Scientist: How can a binder cover exposed aromatic rings while also satisfying the charged side chains around them? That is the problem at this site on a type II toxin-antitoxin RelE/ParE family toxin from a Deltaproteobacteria bacterium.

The target sequence is: MRRYVLGPHFVRDFRALEALMSPADMETFDALLAAIVRDPESPQRVPSFYDPIRPSWLRRADPFLVHYAFNAERDEVAFLNLFRRR

The starting minibinder, of 92 residues, is: GVEPSELPEELVEFALENLSKEEPQHKDYEVPKEVSQKELAKRIQNKFEENGFDKLNAESDLLVFEIGDYAIMINIREKGEIYKVRISVAKV

This is the structural model for those sequences.
Amino acid sequence: MRRYVLGPHFVRDFRALEALMSPADMETFDALLAAIVRDPESPQRVPSFYDPIRPSWLRRADPFLVHYAFNAERDEVAFLNLFRRR
Amino acid sequence: GVEPSELPEELVEFALENLSKEEPQHKDYEVPKEVSQKELAKRIQNKFEENGFDKLNAESDLLVFEIGDYAIMINIREKGEIYKVRISVAKV
């Protein structure tokens, strides 16, 4: 399994959203994170342009949008933010 | 540079201009520190919500909105006597 870290903003975001997640939401969330860890360079990712120096990406699985970085040299995913659409 | 009073509308205009684009777009602004970062972020949030964007996040350093299939991220960073503000618009 590829290494990953949960950033502090991602953890805060998850804790704020957790109480509002249905079981189906949790399955979607877990599957999205697993998909990102399995294939961080998926063509489904979209550049965020959040940081001018360090690239980061967005992936969506409704209702969730995940912001993450991938360090190819270290083979490591860093989860940066979690957002929920209405 | 762009004045703090003008920046929120400038950002909304950039977002609206790029809601038809398949490729992500971004733009950088330099803004004099005439108001606090929290006040600047609040003005931006209000302007986006007035223009029909849905708020996904509203921190003083990161604002995230959505409209249709587009995500809008606005990063505000301090650098000396200015804020550096980046907006990105991406079809997600």

Colleague: Its strands and loops lie against the target's Phe49, Tyr50 and Phe83, while acidic side chains pair with target Arg12, Arg60 and Arg85. All structures and outcomes here are computed predictions, not measurements. Each design is compared with the parent sequence, meaning the best binder so far.

Scientist: What do the binder mutations Asn51Glu and Asn57Arg do?

Colleague: The design ranks about the same, so the parent sequence stays. Helix position 51 makes no lasting target contact either way. On strand 2, Arg57 still touches target Phe83 and adds a salt bridge to Asp13 and hydrogen bonds to Asn81 and the Leu82 backbone. Repulsion from target Arg12 may offset those gains.

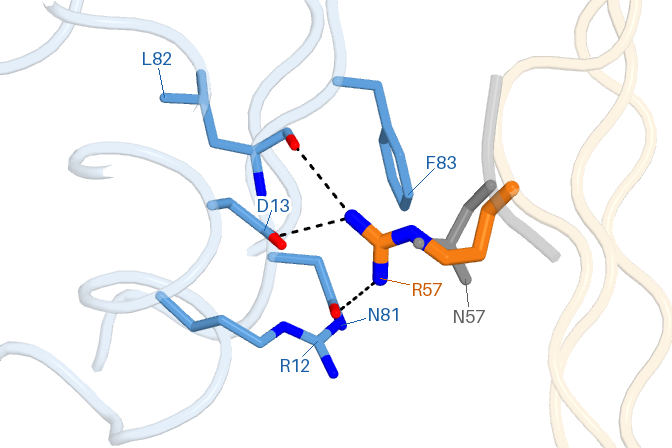
Asn57Arg near target Arg12, Asp13 and Phe83, with the old side chain gray, the new one orange and target residues blue. Each close-up shows one of several predicted models, with close polar atoms joined by dashes; the description keeps to bonds found in a majority of the models.

Scientist: What about Gly68Asp with Asp69Ser?

Colleague: The ranking hardly moves, and neither is kept. This binder loop gives up its backbone hydrogen bond to target Arg85 and its salt bridge to Arg60. Binder Glu66 pairs with Arg60 instead, which may compensate.

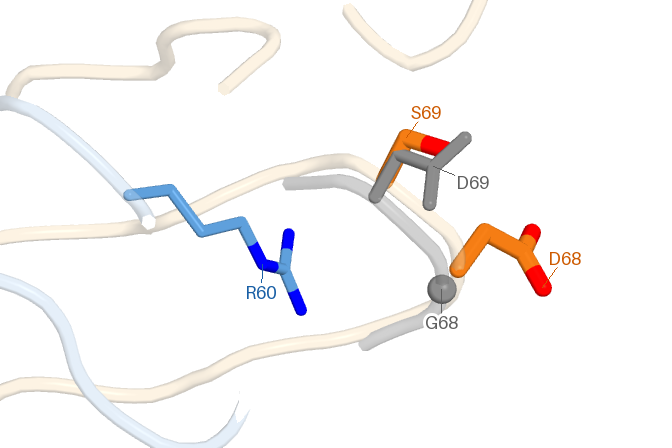
Gly68Asp and Asp69Ser beside target Arg60.

Scientist: And Pro24Val with Lys91Ala?

Colleague: This ranks level with the parent sequence, which stands. Valine lies against target Pro47 and Phe49 as the loop proline does, and position 91, on strand 5, only grazes target Val46 with either side chain.

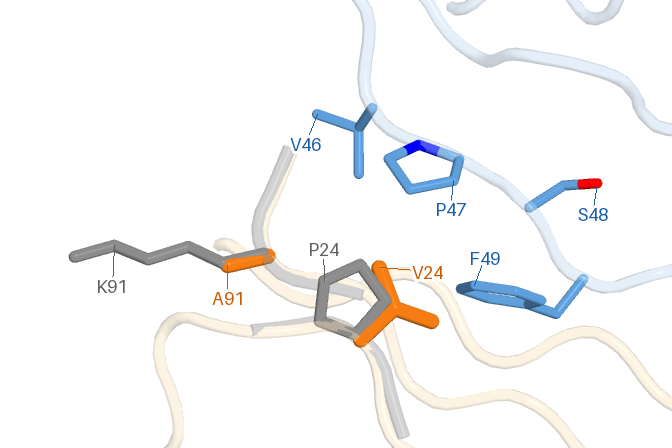
Pro24Val and Lys91Ala with target Val46, Pro47 and Phe49.

Scientist: How do Leu56Phe and Glu59Lys fare on strand 2?

Colleague: They rank worse. Phe56 reaches beyond target Phe83 to Leu65, Arg84 and Arg85, while Lys59 trades a salt bridge with target Arg12 for one with Asp13. New backbone hydrogen bonds form nearby, but binder Gly68 and Asp69 lose their links to target Arg85 and Arg60. The larger ring may rearrange this edge at a net cost, though the charge reversal could also be responsible.

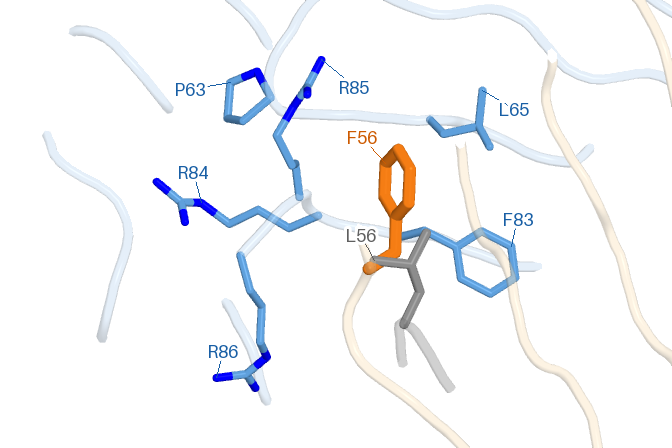
Leu56Phe among target Leu65, Phe83, Arg84 and Arg85.

Scientist: What happens with Ala90Glu and Val92Ile, at the binder's C-terminal end?

Colleague: That design ranks worse. Glu90 gains a hydrogen bond to the target's Phe49 backbone, but Ile92 leaves target Val46 and Leu58 and touches Arg85. Losing that nonpolar fit, or placing a charge against Val46, may outweigh the new bond.

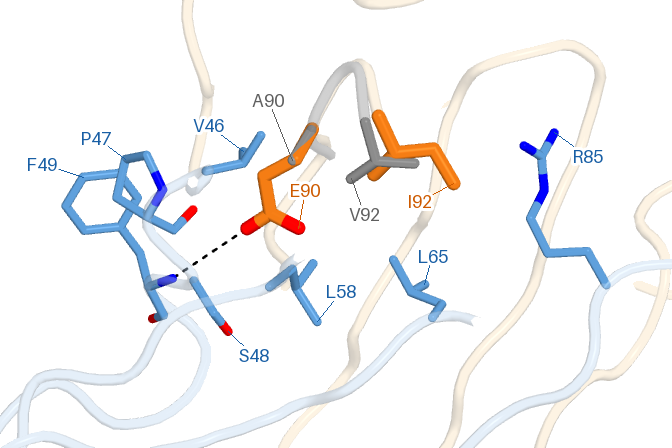
Ala90Glu and Val92Ile with target Val46, Phe49, Leu58 and Leu65.

Scientist: And Asn57Lys together with Glu66Arg?

Colleague: The pair ranks better and becomes the parent sequence. Lys57 keeps the contact with target Phe83 and forms a salt bridge to Asp13, despite nearby Arg12. On strand 3, Arg66 replaces an attraction to target Arg85 with like charges near both Arg60 and Arg85, but binder Asp54 now pairs with Arg85. The new salt bridges may explain the gain, though neither mutation is isolated.

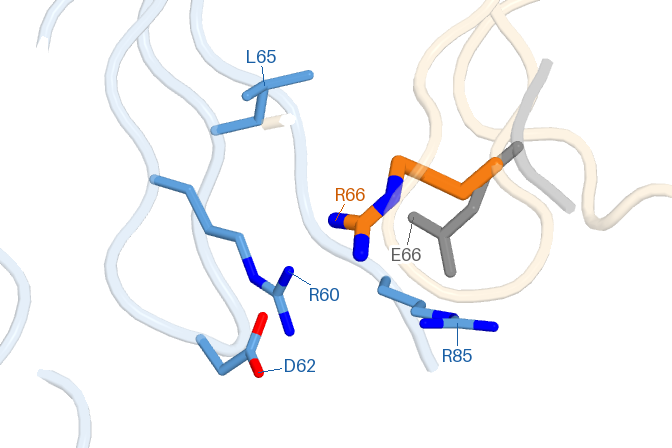
Glu66Arg near target Arg60, Asp62 and Arg85.

Scientist: What comes of Asn75Phe, Arg77Lys and Arg86Lys, on strands 4 and 5?

Colleague: They rank worse. Binder Asn75 and Arg86 hydrogen-bond to the target backbone at Tyr50 and Phe49, respectively, and their replacements offer only packing. Binder Leu62 and Met73 also lose touch with Tyr50, suggesting a poorer fit around this target loop. Position 77 has little contact to lose in the parent sequence.

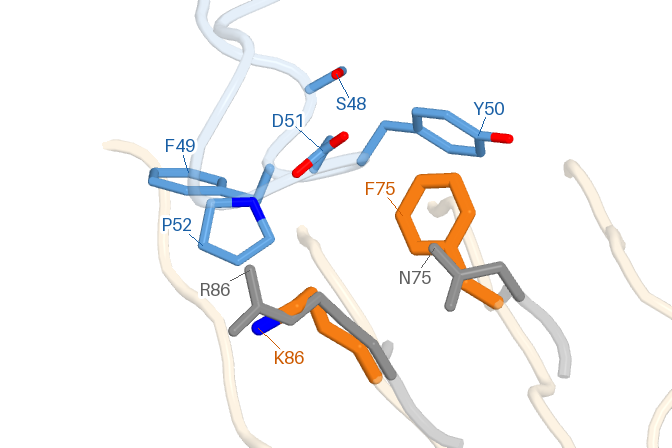
Asn75Phe and Arg86Lys beside target Phe49, Tyr50 and Pro52.

Scientist: How about Gly68Trp, Met73Gln and Lys91Ile?

Colleague: This design ranks far worse. Trp68 retains the backbone bond to target Arg85, and position 91 stays peripheral. On strand 4, Met73 nestles among target Tyr50, Leu58 and His67, whereas glutamine touches Ser48 and Leu58. A polar amide may suit that patch poorly, although binder Arg86 also loses its hydrogen bond to target Phe49.

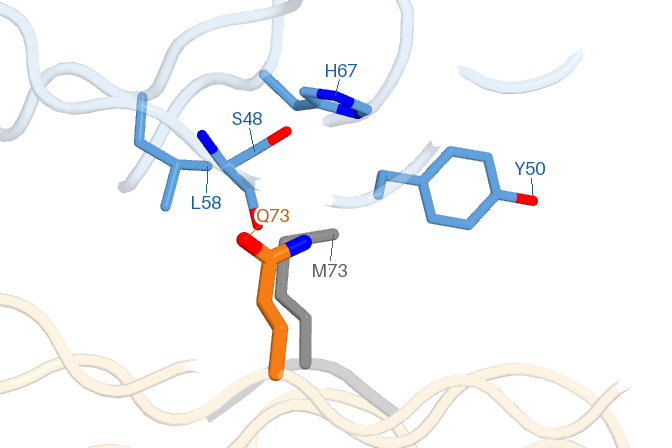
Met73Gln with target Ser48, Tyr50, Leu58 and His67.

Scientist: What do Leu56Val, Lys57Arg and Asn75Gln give?

Colleague: A design that ranks far worse, with no reliable placement on the target. The parent residues contact target Phe83, Arg85, Asp13 and Tyr50, but there are no trustworthy new contacts to explain the drop.

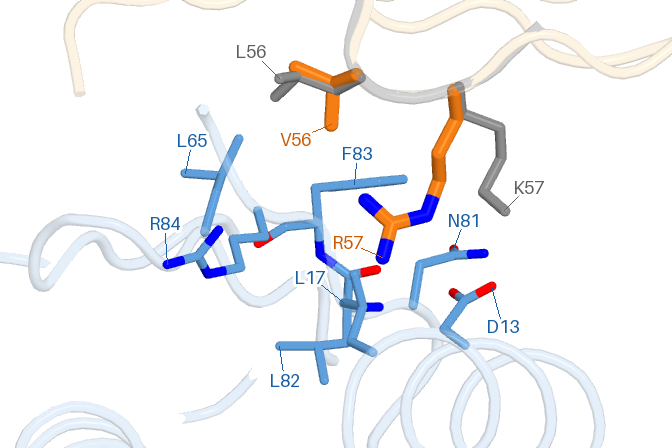
Leu56Val and Lys57Arg laid onto the parent sequence's pose, near target Asp13 and Phe83.

Scientist: And Val64Phe with Met73Asn?

Colleague: Together they rank far worse. Position 64, on strand 3, still meets target Phe83. Asn73 hydrogen-bonds to the target's Ser48 backbone but abandons methionine's packing, and binder Asp54, Leu56 and Gly68 all lose target Arg85. Either lost nonpolar cover at 73 or added bulk at 64 could be the cause.

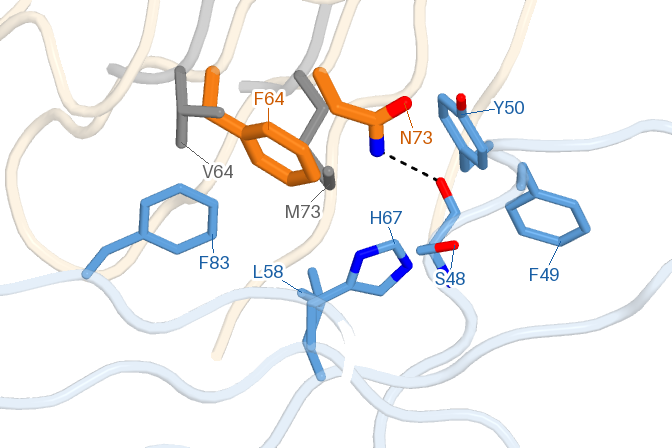
Val64Phe and Met73Asn with target Ser48, Tyr50, Leu58 and Phe83.

Scientist: Where do His26Phe, Met73Val and Arg86Ile land?

Colleague: They rank about even, leaving the parent sequence in place. On strand 1, Phe26 keeps the contact with target Phe49. Val73 loses most of its packing, and Ile86 keeps target Pro52 without the bond to Phe49. New contacts from binder Ser88 to Phe49 and Ala90 to target Val46 may compensate. So methionine is replaceable, perhaps provided that 73 stays nonpolar.

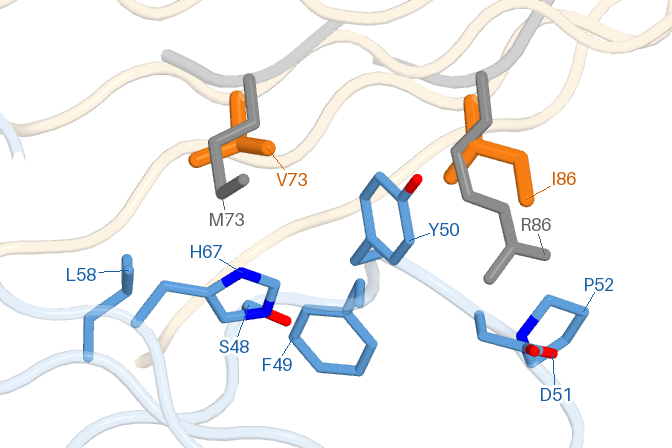
Met73Val and Arg86Ile near target Phe49, Pro52 and Leu58.

Scientist: What about Glu59Arg and Arg66Ala?

Colleague: The ranking is essentially unchanged, and neither carries forward. Arg59 exchanges the salt bridge to target Arg12 for contact with His9 and a hydrogen bond to Asn81. Ala66 still touches target Arg85 without the repulsion, but binder Asp54 loses its pairing there. Gains and losses may cancel.

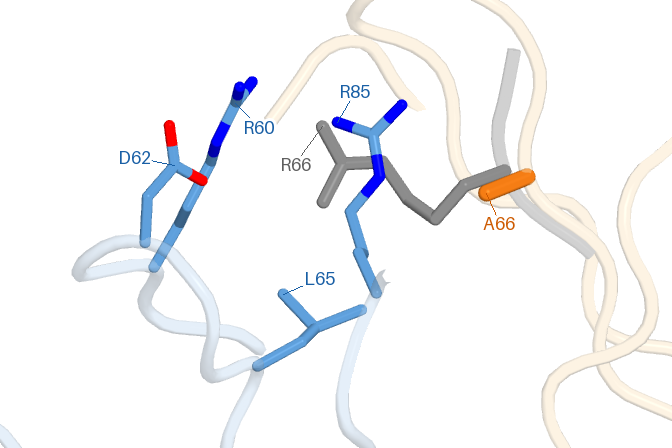
Arg66Ala beside target Arg60 and Arg85.

Scientist: And His26Tyr with Arg66Asp?

Colleague: It ranks alongside the parent sequence, which is retained. Tyr26 rests on target Phe49 as histidine does. Asp66 takes over the salt bridge to target Arg85 from binder Asp54, so the complementary charge may merely swap one partner for another.

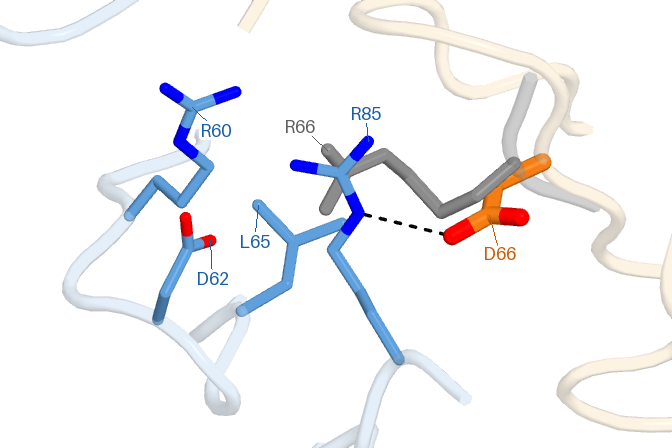
Arg66Asp beside target Arg60 and Arg85.

Scientist: What if His26Tyr comes with Pro24Ser?

Colleague: That ranks better, and both mutations join the parent sequence. Ser24 preserves the packing against target Pro47 and Phe49 and adds a hydrogen bond to the Pro47 backbone, which proline cannot donate. Tyr26 stays on Phe49. The new bond is a plausible reason, since the earlier Val24 and Tyr26 designs rank level, but serine is never tested alone.

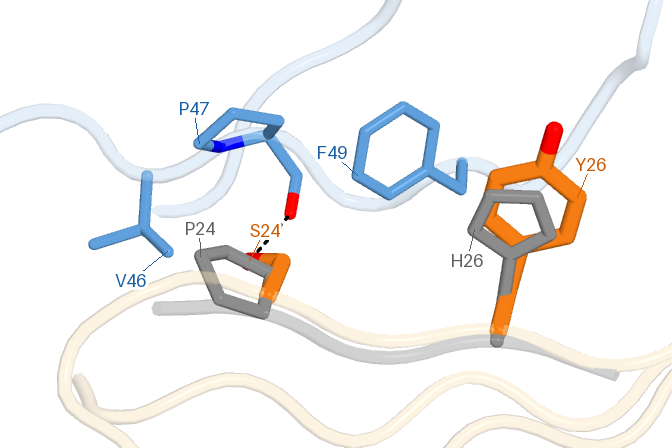
Pro24Ser and His26Tyr with target Val46, Pro47 and Phe49.

Scientist: How do Leu56Met, Lys57Gln and Asn75Leu compare?

Colleague: They rank far worse. Met56 extends to target Leu65 and Arg84, but Gln57 keeps only Phe83, with no link to Asp13. Leu75 touches target Tyr50 without asparagine's bond to its backbone. Extra packing seems a poor substitute for these polar contacts.

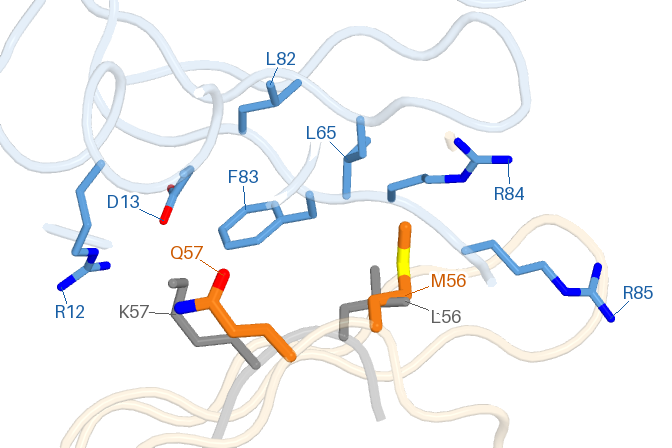
Leu56Met and Lys57Gln near target Asp13, Leu65 and Phe83.

Scientist: What about Glu10Lys, Lys57Asn and Arg86Gln?

Colleague: The result ranks far worse. Helix position 10 has no persistent target contact before or after. Asn57 loses target Asp13, and Gln86 only brushes the target loop where arginine bonds to Phe49 and covers Pro52. Loosening both regions at once may explain the fall.

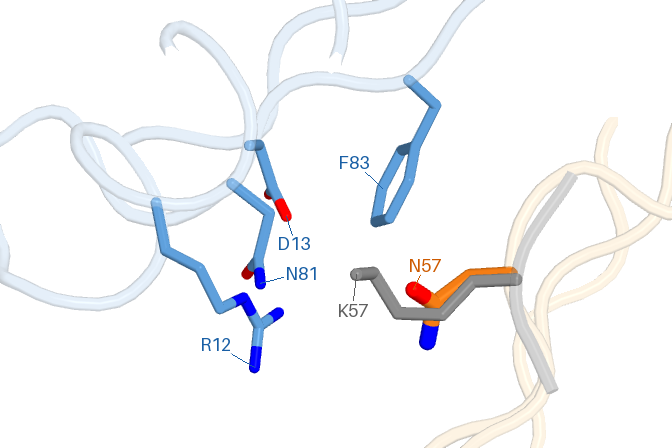
Lys57Asn with target Arg12, Asp13 and Phe83.

Scientist: And Lys57Trp with Asp69Asn?

Colleague: This pair also ranks far worse. Trp57 lies against target Arg12 and Phe83 but does not pair with Asp13. Binder Glu59 loses its salt bridge to Arg12, and neutral Asn69 loses the one to target Arg60. The ring apparently cannot repay that much lost charge pairing.

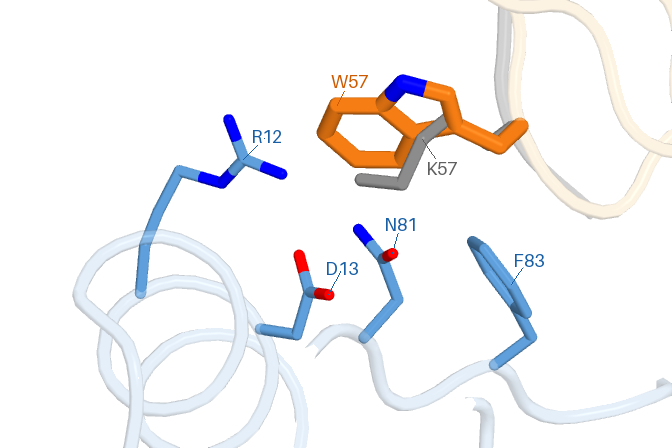
Lys57Trp with target Arg12, Asp13 and Phe83.

Scientist: What do Lys57Gln, Arg66Ser and Arg86Val do?

Colleague: They rank better and are carried forward. Here Gln57 hydrogen-bonds to target Asp13, unlike in its earlier design, and touches Phe83 without putting a positive charge beside Arg12. Ser66 gives up a salt bridge to target Asp62 but removes a like charge near Arg60 and Arg85. Val86 keeps target Pro52 while losing the bond to Phe49, and binder Tyr26, Met73 and Ser88 gain packing on target Pro52, Phe83 and Phe49, respectively. Less repulsion and closer packing may both contribute.

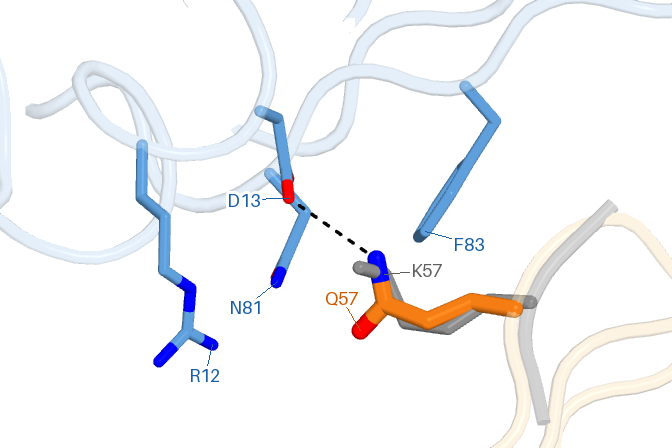
Lys57Gln with target Arg12, Asp13 and Phe83.

Scientist: Which design is best overall?

Colleague: That last one, which ranks far better than the start and has a confidently predicted interface. Relative to the start, it carries Pro24Ser, His26Tyr, Asn57Gln, Glu66Ser and Arg86Val.

Its sequence is: GVEPSELPEELVEFALENLSKEESQYKDYEVPKEVSQKELAKRIQNKFEENGFDKLQAESDLLVFSIGDYAIMINIREKGEIYKVVISVAKV

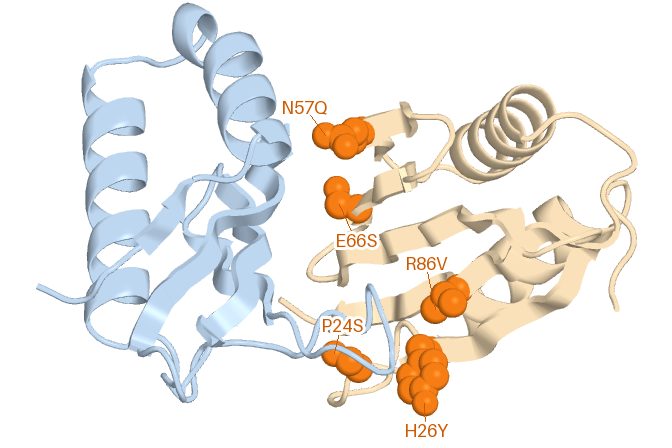
The final complex, with the target pale blue, the binder pale orange and side chains that differ from the start as orange spheres.

Scientist: So what does this target want from a binder?

Colleague: The predictions favor a nonpolar center, with binder Leu56, Leu62, Val64 and Met73 covering target Phe83 and Tyr50, and Val92 against target Leu58 and Leu65. Along the target loop from Pro47 to Pro52, they favor small hydrogen-bonding side chains that reach its backbone, namely binder Ser24, Asn75 and Ser88, with an aromatic ring at 26 and packing from Val86.

Binder position 57 does best with a polar side chain that reaches target Asp13 while resting on Phe83. Acidic Glu59 and Asp69 pair with target Arg12 and Arg60, though each is replaceable in some combinations, and binder position 66 tolerates varied chemistry.

The predictions disfavor designs with a polar amide at 73, a larger residue at 75, a replacement for Leu56, or a lost link from 57 to target Asp13. Because these mutations all come in groups, each preference remains an inference.